# Mutating a minibinder against a bacterial acetyltransferase

The target is an acetyltransferase from Gammaproteobacteria.

Target sequence: MHNLKNYLRYLFVFFWNSFFCHFPSYTLRYILLKYVYRANLGRCTIHRGVRFFSPWKLHVGDGTNIQYGCFLDCRGGLIIGDNVDITLGVRILSQYHDIDSPNYETKSAIVSIENYSIIGSYALILPGVQVSEGTVIGAGSVVVSNTKKFSLYAGNPAVLKRSRAPLLSYIPYYKRPFH

Starting binder: SHKSADEMTVEEILKFIASLFAQDAVAGLLTREEVIASLGLVATLRFGGDGEEMLERMTAYFDEFYKEAVEASN

Predicted starting complex, target first:
């Protein structure tokens, strides 16, 4: 049955989103995501309570940190680069239903978050958005369109606020007990 | 670029997993008992019917890497 594979994937994602995402070990969460859920992970830290749709369509680069309680909808594909900081409670969506479709058709649009971007707490990133290298998204913002490199965006909808110096060399990756 | 999980041998995967848990144990983030429980879960979910064998192998690698790391710090 072709649907057996999908059924098992949904069941495994249910166990992650309900239980495994809360394990206190960074390494256990990382290994499960990389080798059981087949996410394409570099050396990154994924904190407790991060939940997914379709984590096998996720890419995360080196040095990246994804903080507590984020939701990453990877159904349309999600590419997160190196040294990205995705902070508390961020939502990233890669799929939506077309409200103008008579059949309520599902549409997917890949999201990319490029190197050295900082996604402020509780921001929302909509399907198809490219967050360009070095972009800072203010807390609580709704990002509806592509961003300019090395810039600060904020608001709902998020709009350009100012530039950011492009000389970046930090590593957001970190571990703390029980995070 | 990162080497995908599909390109690693089973042996490379077991050693990699064990080395990461050894690093956490040396850093005081996990006790040995917590590591073994974690390895058991990984072994069951990733390897299924081969899980008992994979757990034994990862545990041996973990103990080896942990011992080496502790000795290097002395």
């Amino acid at each position: 049955m072709h649907n057996l594979k999908n059924y098992l994937r949904y069941l495994f994602v249910f166990f992650w989103n309900s239980f495994f995402c809360h394990f206190p070990s960074y390494t256990l969460r990382y290994i499960l995501l990389k080798y059981v859920y087949r996410a394409n992970l570099g050396r990154c830290t994924i904190h407790r309570g991060v939940r997914f749709f379709s984590p096998w369509k996720l890419h995360v680069g080196d040095g990246t940190n994804i903080q507590y309680g984020c939701f990453l909808d990877c159904r349309g594909g999600l590419i997160i680069g190196d040294n990205v900081d995705i902070t508390l409670g961020v939502r990233i969506l890669s799929q939506y239903h077309d409200i103008d479709s008579p059949n309520y058709e599902t549409k997917s649009a890949i999201v990319s978050i490029e190197n050295y971007s900082i996604i402020g707490s509780y921001a929302l990133i909509l399907p198809g958005v490219q967050v360009s290298e070095g972009t800072v998204i203010g807390a609580g913002s709704v990002v509806v369109s592509n961003t300019k490199k090395f810039s600060l965006y904020a608001g709902n909808p998020a709009v350009l606020k100012r530039s950011r110096a492009p000389l970046l060399s930090y590593i957001p990756y970190y571990k703390r007990p029980f995070h | 670029s990162h080497k995908s999980a599909d390109e690693m041998t089973v042996e490379e995967i077991l050693k990699f997993i064990a080395s990461l848990f050894a690093q956490d144990a040396v850093a005081g983030l996990l006790t040995r008992e917590e590591v073994i429980a974690s390895l058991g879960l990984v072994a069951t979910l990733r390897f299924g019917g081969d899980g008992e064998e994979m757990l034994e192998r990862m545990t041996a690698y973990f103990d080896e890497f942990y011992k080496e790391a502790v000795e290097a710090s002395n």

All structures and outcomes here come from predicting and comparing complexes by computer, and none is measured.

## Trial 1: H2Y + I13Y + R46V

With H2Y + I13Y + R46V, predicted affinity falls far below that of the starting design. Originally, the binder's loop residue His2 touches target Gly42 and hydrogen-bonds to target Asp62. Its Ile13 (helix 1) and Arg46 (helix 2) both lean on target Tyr35, with the arginine also hydrogen-bonding to that residue's backbone. The model cannot place the variant reliably, so no single mutation can be blamed, and all three are dropped.

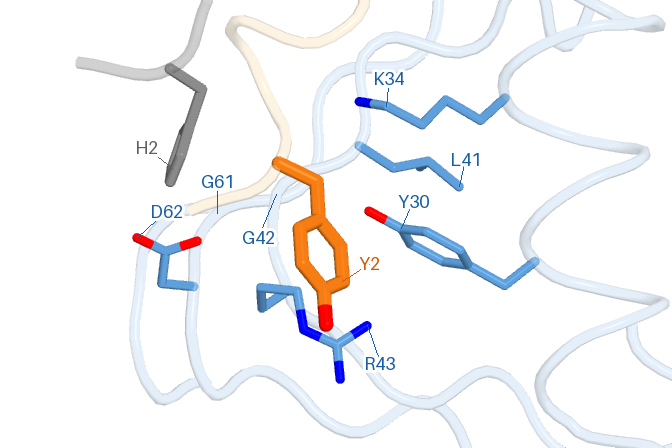
H2Y overlaid on the earlier pose, with the old side chain gray, the new one orange, and target residues including Gly42 and Asp62 blue. The close-ups each come from a single predicted structure, whose polar contacts are dashed; the discussion ignores those that don't recur across predictions.

## Trial 2: A5G + F16I + L45W

A5G + F16I + L45W is predicted to be strongly deleterious and is set aside. In the starting binder, loop residue Ala5 meets target Tyr35, Phe16 on helix 1 lies against target Tyr30 and Tyr35, and Leu45 on helix 2 reaches target Phe20 and Val36. Tryptophan may crowd that last site, but an uncertain pose and two accompanying mutations leave the cause open.

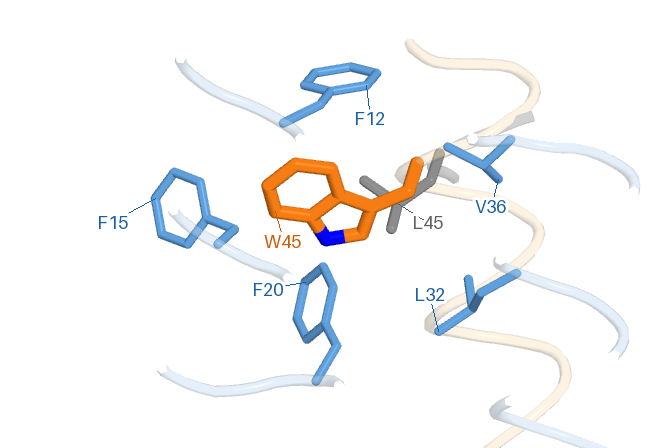
L45W with target Phe12, Phe15, Phe20, Leu32 and Val36.

## Trial 3: L29F

L29F is predicted to be roughly neutral. Leucine and phenylalanine at this binder loop position both rest against target Pro177, while the binder's Leu41 loses touch with target Leu28. The ring seems to offer nothing extra, and the starting design remains the best design so far.

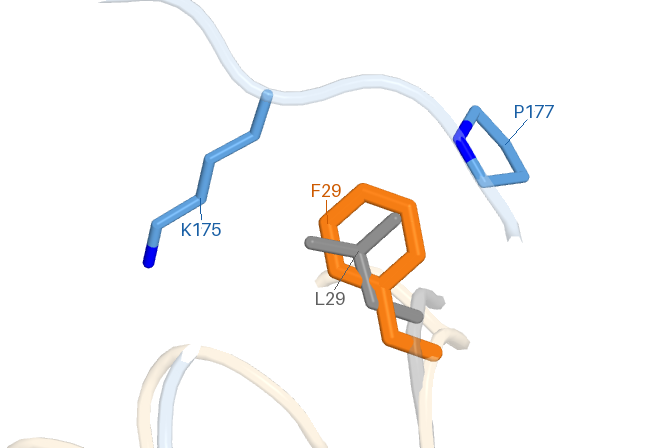
L29F beside target Lys175 and Pro177.

## Trial 4: H2F + F21H + D24Y

By the model, H2F + F21H + D24Y makes the design much less likely to bind. Phenylalanine cannot reproduce the hydrogen bond from binder His2 to target Asp62. On binder helix 1, Phe21 originally covers target Thr27 and Leu28, while Asp24 hydrogen-bonds to that threonine and forms a salt bridge with target Lys175. Any of these changes could matter, since the variant has no dependable pose to inspect. None is kept.

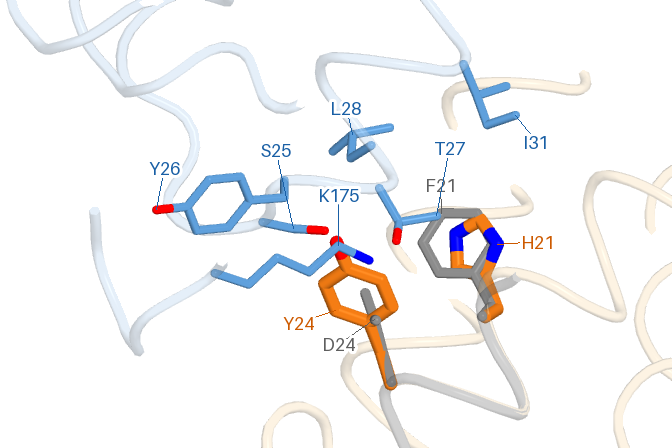
F21H + D24Y overlaid on the earlier pose, with target Thr27, Leu28 and Lys175.

## Trial 5: L41F

Predicted affinity falls sharply with L41F. On binder helix 2, Leu41 contacts target Phe23 and Leu28. Phenylalanine keeps the first, loses the second and reaches target Phe20 and Leu32, while binder Leu30 parts from target Ser25. The ring suits these hydrophobic neighbors chemically, but its bulk may shift the binder's seating. Leucine stays.

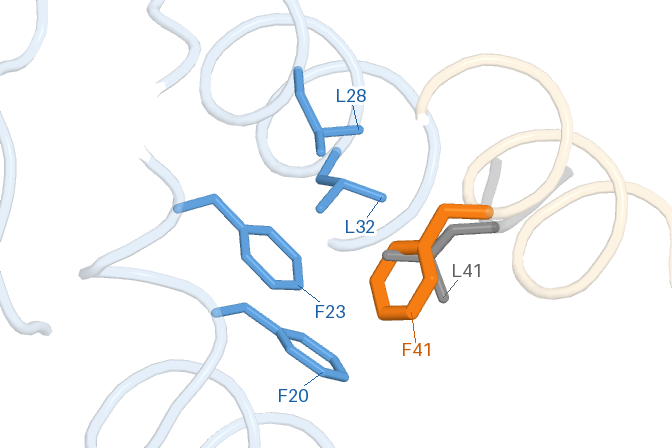
L41F among target Phe20, Phe23, Leu28 and Leu32.

## Trial 6: R46H

R46H is predicted to diminish binding greatly, so arginine is retained. The binder's Arg46 sits near target Arg38, a potentially repulsive pairing, but it also lies along target Tyr35 and hydrogen-bonds to its backbone. With histidine, the model finds no convincing arrangement. The shorter side chain probably cannot reach that backbone, a loss that could outweigh any relief from repulsion.

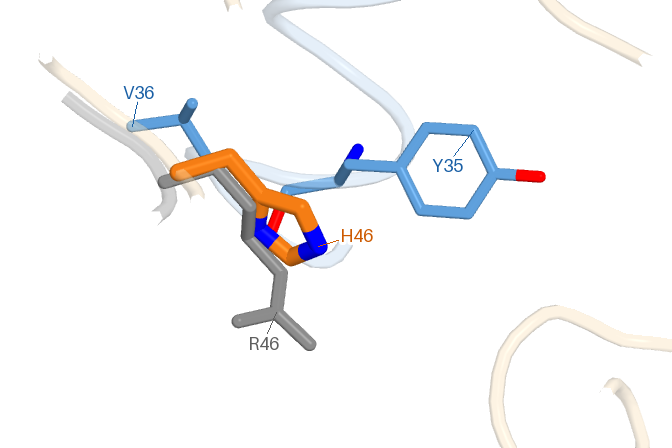
R46H next to target Tyr35 and Val36.

## Trial 7: L30Y

The L30Y variant is predicted to bind worse and is not kept. In the binder's loop, Leu30 touches target Ser25. Tyrosine preserves this, adds contact with target Pro24 and hydrogen-bonds to the backbone of target Pro24 and Tyr26. Binder Leu20 also gains contact with target Thr27. These apparent gains do not explain the decline.

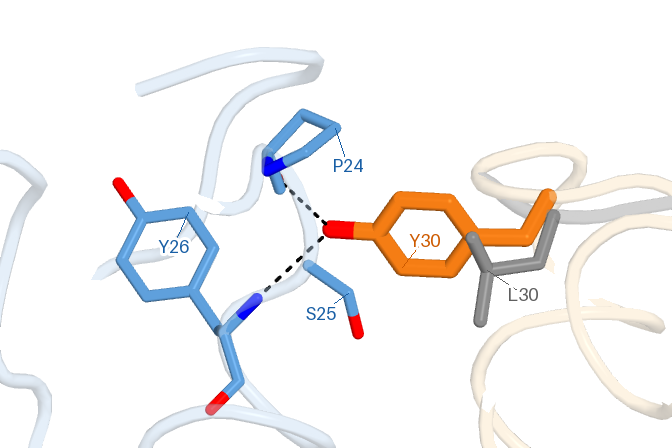
L30Y alongside target Pro24, Ser25 and Tyr26.

## Trial 8: A5L

A5L is predicted to be deleterious. Like alanine, leucine in this binder loop touches target Tyr35, and it also extends to target Arg38. A larger greasy group may be a poor neighbor for that charged residue, though the contacts give no clear cause. Alanine remains.

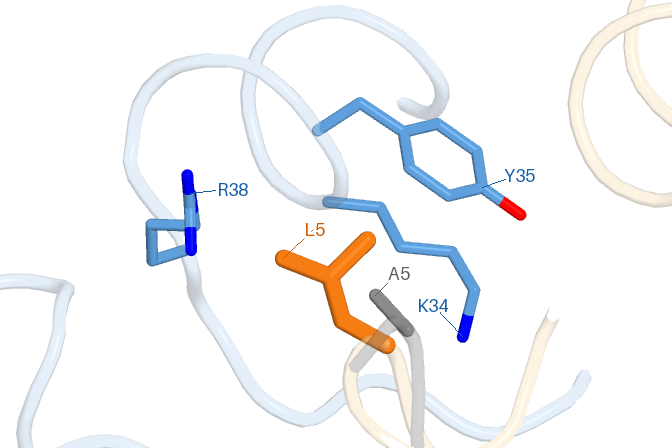
A5L near target Lys34, Tyr35 and Arg38.

## Trial 9: I13W

With I13W, predicted affinity drops steeply. Ile13 on binder helix 1 sits against target Tyr35, and putting tryptophan there leaves the binder's placement uncertain. The tyrosine in trial 1 also belongs to a poorly ranked variant, which is consistent with too little room for a large ring. Isoleucine is retained.

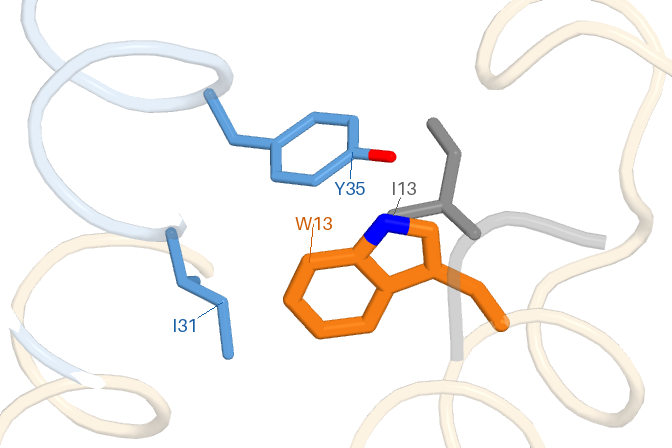
I13W with target Ile31 and Tyr35.

## Trial 10: F21A + L30F + L41Y

The combination F21A + L30F + L41Y is predicted to bind far worse and is discarded. It removes the binder's ring from target Thr27 and Leu28, while enlarging the leucines that face target Ser25 (position 30) and target Phe23 and Leu28 (position 41). A gap in one place and crowding in another are plausible, but no trustworthy pose emerges and the effects cannot be separated.

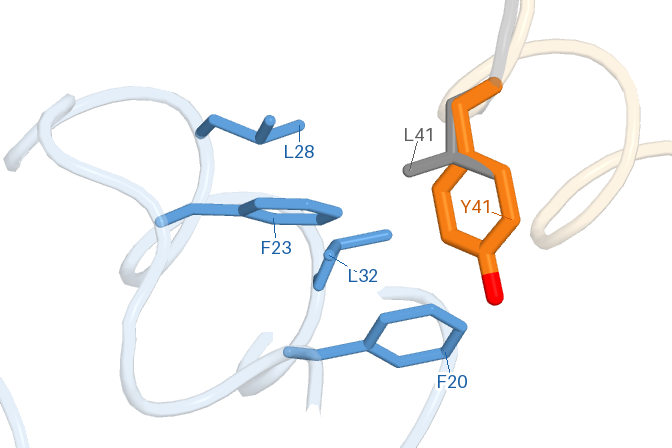
L41Y overlaid on the earlier pose, with target Phe20, Phe23, Leu28 and Leu32.

## Trial 11: V42W

V42W leaves the design far less likely to bind, by the model. Val42 on binder helix 2 meets Ile31 on a target helix, and the tryptophan variant cannot be positioned with confidence. A compact side chain probably lets the helices approach closely, whereas tryptophan would wedge them apart. Valine stays.

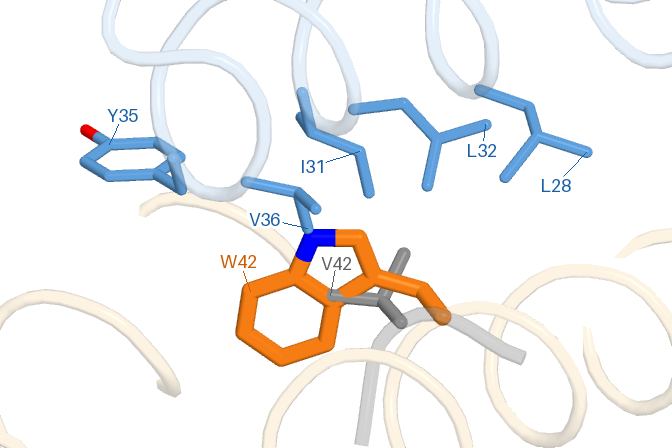
V42W among target Leu28, Ile31, Leu32, Tyr35 and Val36.

## Trial 12: F21N

F21N is predicted to be highly deleterious and is dropped. The binder's Phe21 normally covers target Thr27 and Leu28, and with asparagine the model settles on no clear pose. Histidine and alanine here also appear in poorly ranked combinations, but this single mutation is the best evidence that the site favors a large hydrophobic side chain.

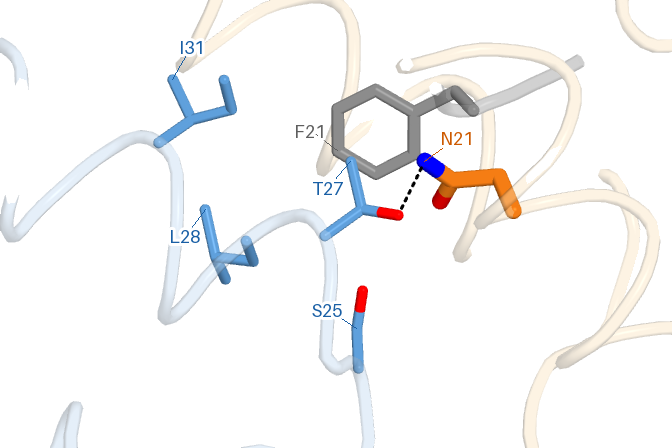
F21N facing target Ser25, Thr27, Leu28 and Ile31.

## Trial 13: L20A + D24S + L29I

Predicted binding is greatly diminished by L20A + D24S + L29I. These mutations shorten the binder side chain touching target Tyr30, remove the charge paired with target Lys175 and reshape the residue beside target Pro177. The resulting complex is too uncertain to show which matters most, so the starting design still stands.

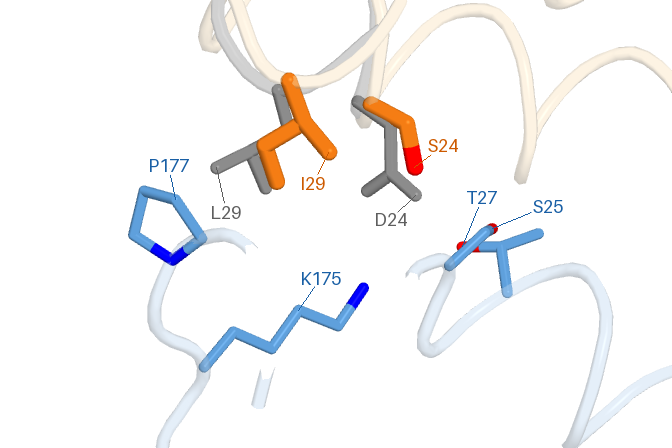
D24S + L29I overlaid on the earlier pose, with target Thr27, Lys175 and Pro177.

## Trial 14: L20E

L20E leaves predicted affinity about level. This position on binder helix 1 trades contact with target Tyr30 for a salt bridge to target Arg43. Meanwhile, binder Phe16 gains target Ile31 as a neighbor and binder Leu29 loses target Pro177. The gains and losses may cancel, and the mutation is not carried forward.

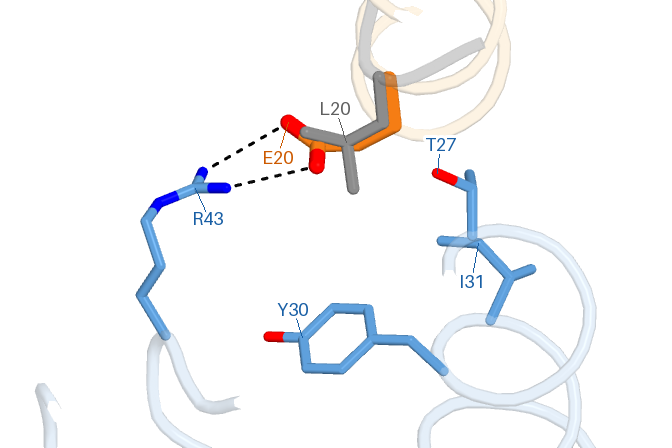
L20E with target Thr27, Tyr30, Ile31 and Arg43.

## Trial 15: F16D

Predicted affinity rises sharply with F16D, making this the best design so far. On binder helix 1, Phe16 lies against target Tyr30 and Tyr35. Aspartate instead hydrogen-bonds to that Tyr35 and forms a salt bridge with target Arg43. A carboxylate can satisfy polar partners that a phenyl ring cannot, which probably explains its advantage.

The effects spread further. The backbone of binder Lys3 hydrogen-bonds to target Lys34, binder Met8 meets target Tyr35, and binder Leu20 reaches target Ile31. The binder's Leu29, Leu30 and Leu41 lose their respective contacts with target Pro177, Ser25 and Leu28, suggesting a shift in seating.

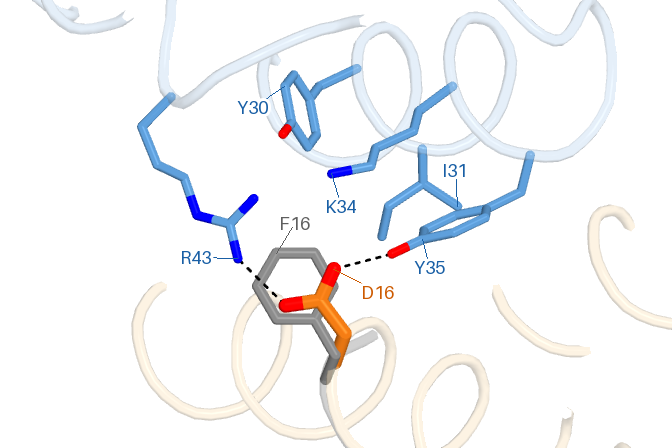
F16D amid target Tyr30, Ile31, Lys34, Tyr35 and Arg43.

## Trial 16: D16Q

D16Q is predicted to bind worse than the F16D design it is made from. Glutamine keeps the hydrogen bond to target Tyr35 but has no charge to pair with target Arg43. The salt bridge between binder Asp24 and target Lys175 also disappears. This suggests that charge at position 16 contributes beyond hydrogen bonding, and aspartate is kept.

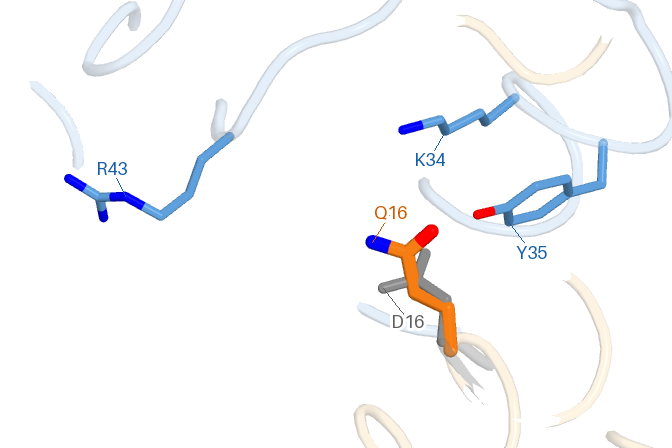
D16Q beside target Lys34, Tyr35 and Arg43.

## Trial 17: S38A + L39M + A69G

Added to the F16D design, S38A + L39M + A69G is predicted to boost binding, and all three are kept. On binder helix 2, Ala38 touches target Leu28 as serine did, and its nonpolar methyl may suit that leucine better. Binder positions 39 (helix 2) and 69 (helix 3) have no consistent target contact before or after.

Elsewhere, binder Lys3 loses its hydrogen bond to target Lys34, binder Asp24 its salt bridge to target Lys175, and binder Arg46 its packing against target Tyr35. The contacts do not clearly explain the gain, and no one mutation can take the credit.

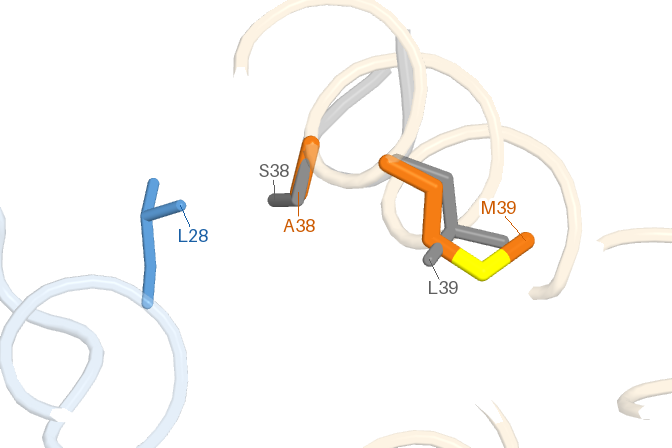
S38A + L39M with target Leu28.

## The resulting design: F16D + S38A + L39M + A69G

The best design overall has a confidently modelled interface and is predicted to bind far better than the start.

Final binder: SHKSADEMTVEEILKDIASLFAQDAVAGLLTREEVIAAMGLVATLRFGGDGEEMLERMTAYFDEFYKEGVEASN

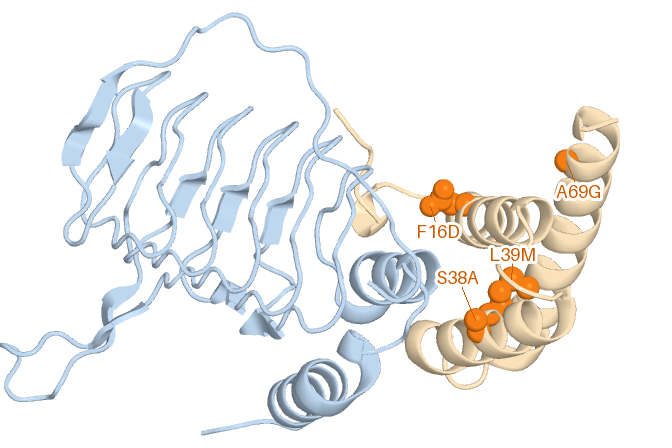
The whole final complex, with the target pale blue, the binder pale orange and side chains that differ from the start as orange spheres.

## What this target wants from a binder

The predictions favor a closely fitted hydrophobic face over the target's Leu28, Ile31, Leu32, Tyr35 and Val36, extending to its Phe20 and Phe23. On the binder, that means a large nonpolar ring at position 21 and modest aliphatic side chains at Ile13, Leu41 and Val42. Its Ile17, Leu20, Ala38 and Leu45 complete the modelled face, though their individual importance is less certain, and position 20 tolerates glutamate in the starting design.

Around that face, the predictions favor specific polar partners. The clearest is aspartate at binder position 16, which engages target Tyr35 and Arg43 together. Binder Arg46 is preferred to histidine, probably for its reach to the backbone of target Tyr35. Binder Asp24 retains a hydrogen bond to target Thr27, although it is never changed alone.

The predictions argue against bulky aromatics at binder positions 13, 41 and 42, a small polar residue at 21, leucine at 5 and tyrosine at 30. They favor keeping the hydrophobic fit and matching the nearby charge over enlarging side chains to touch more of the target.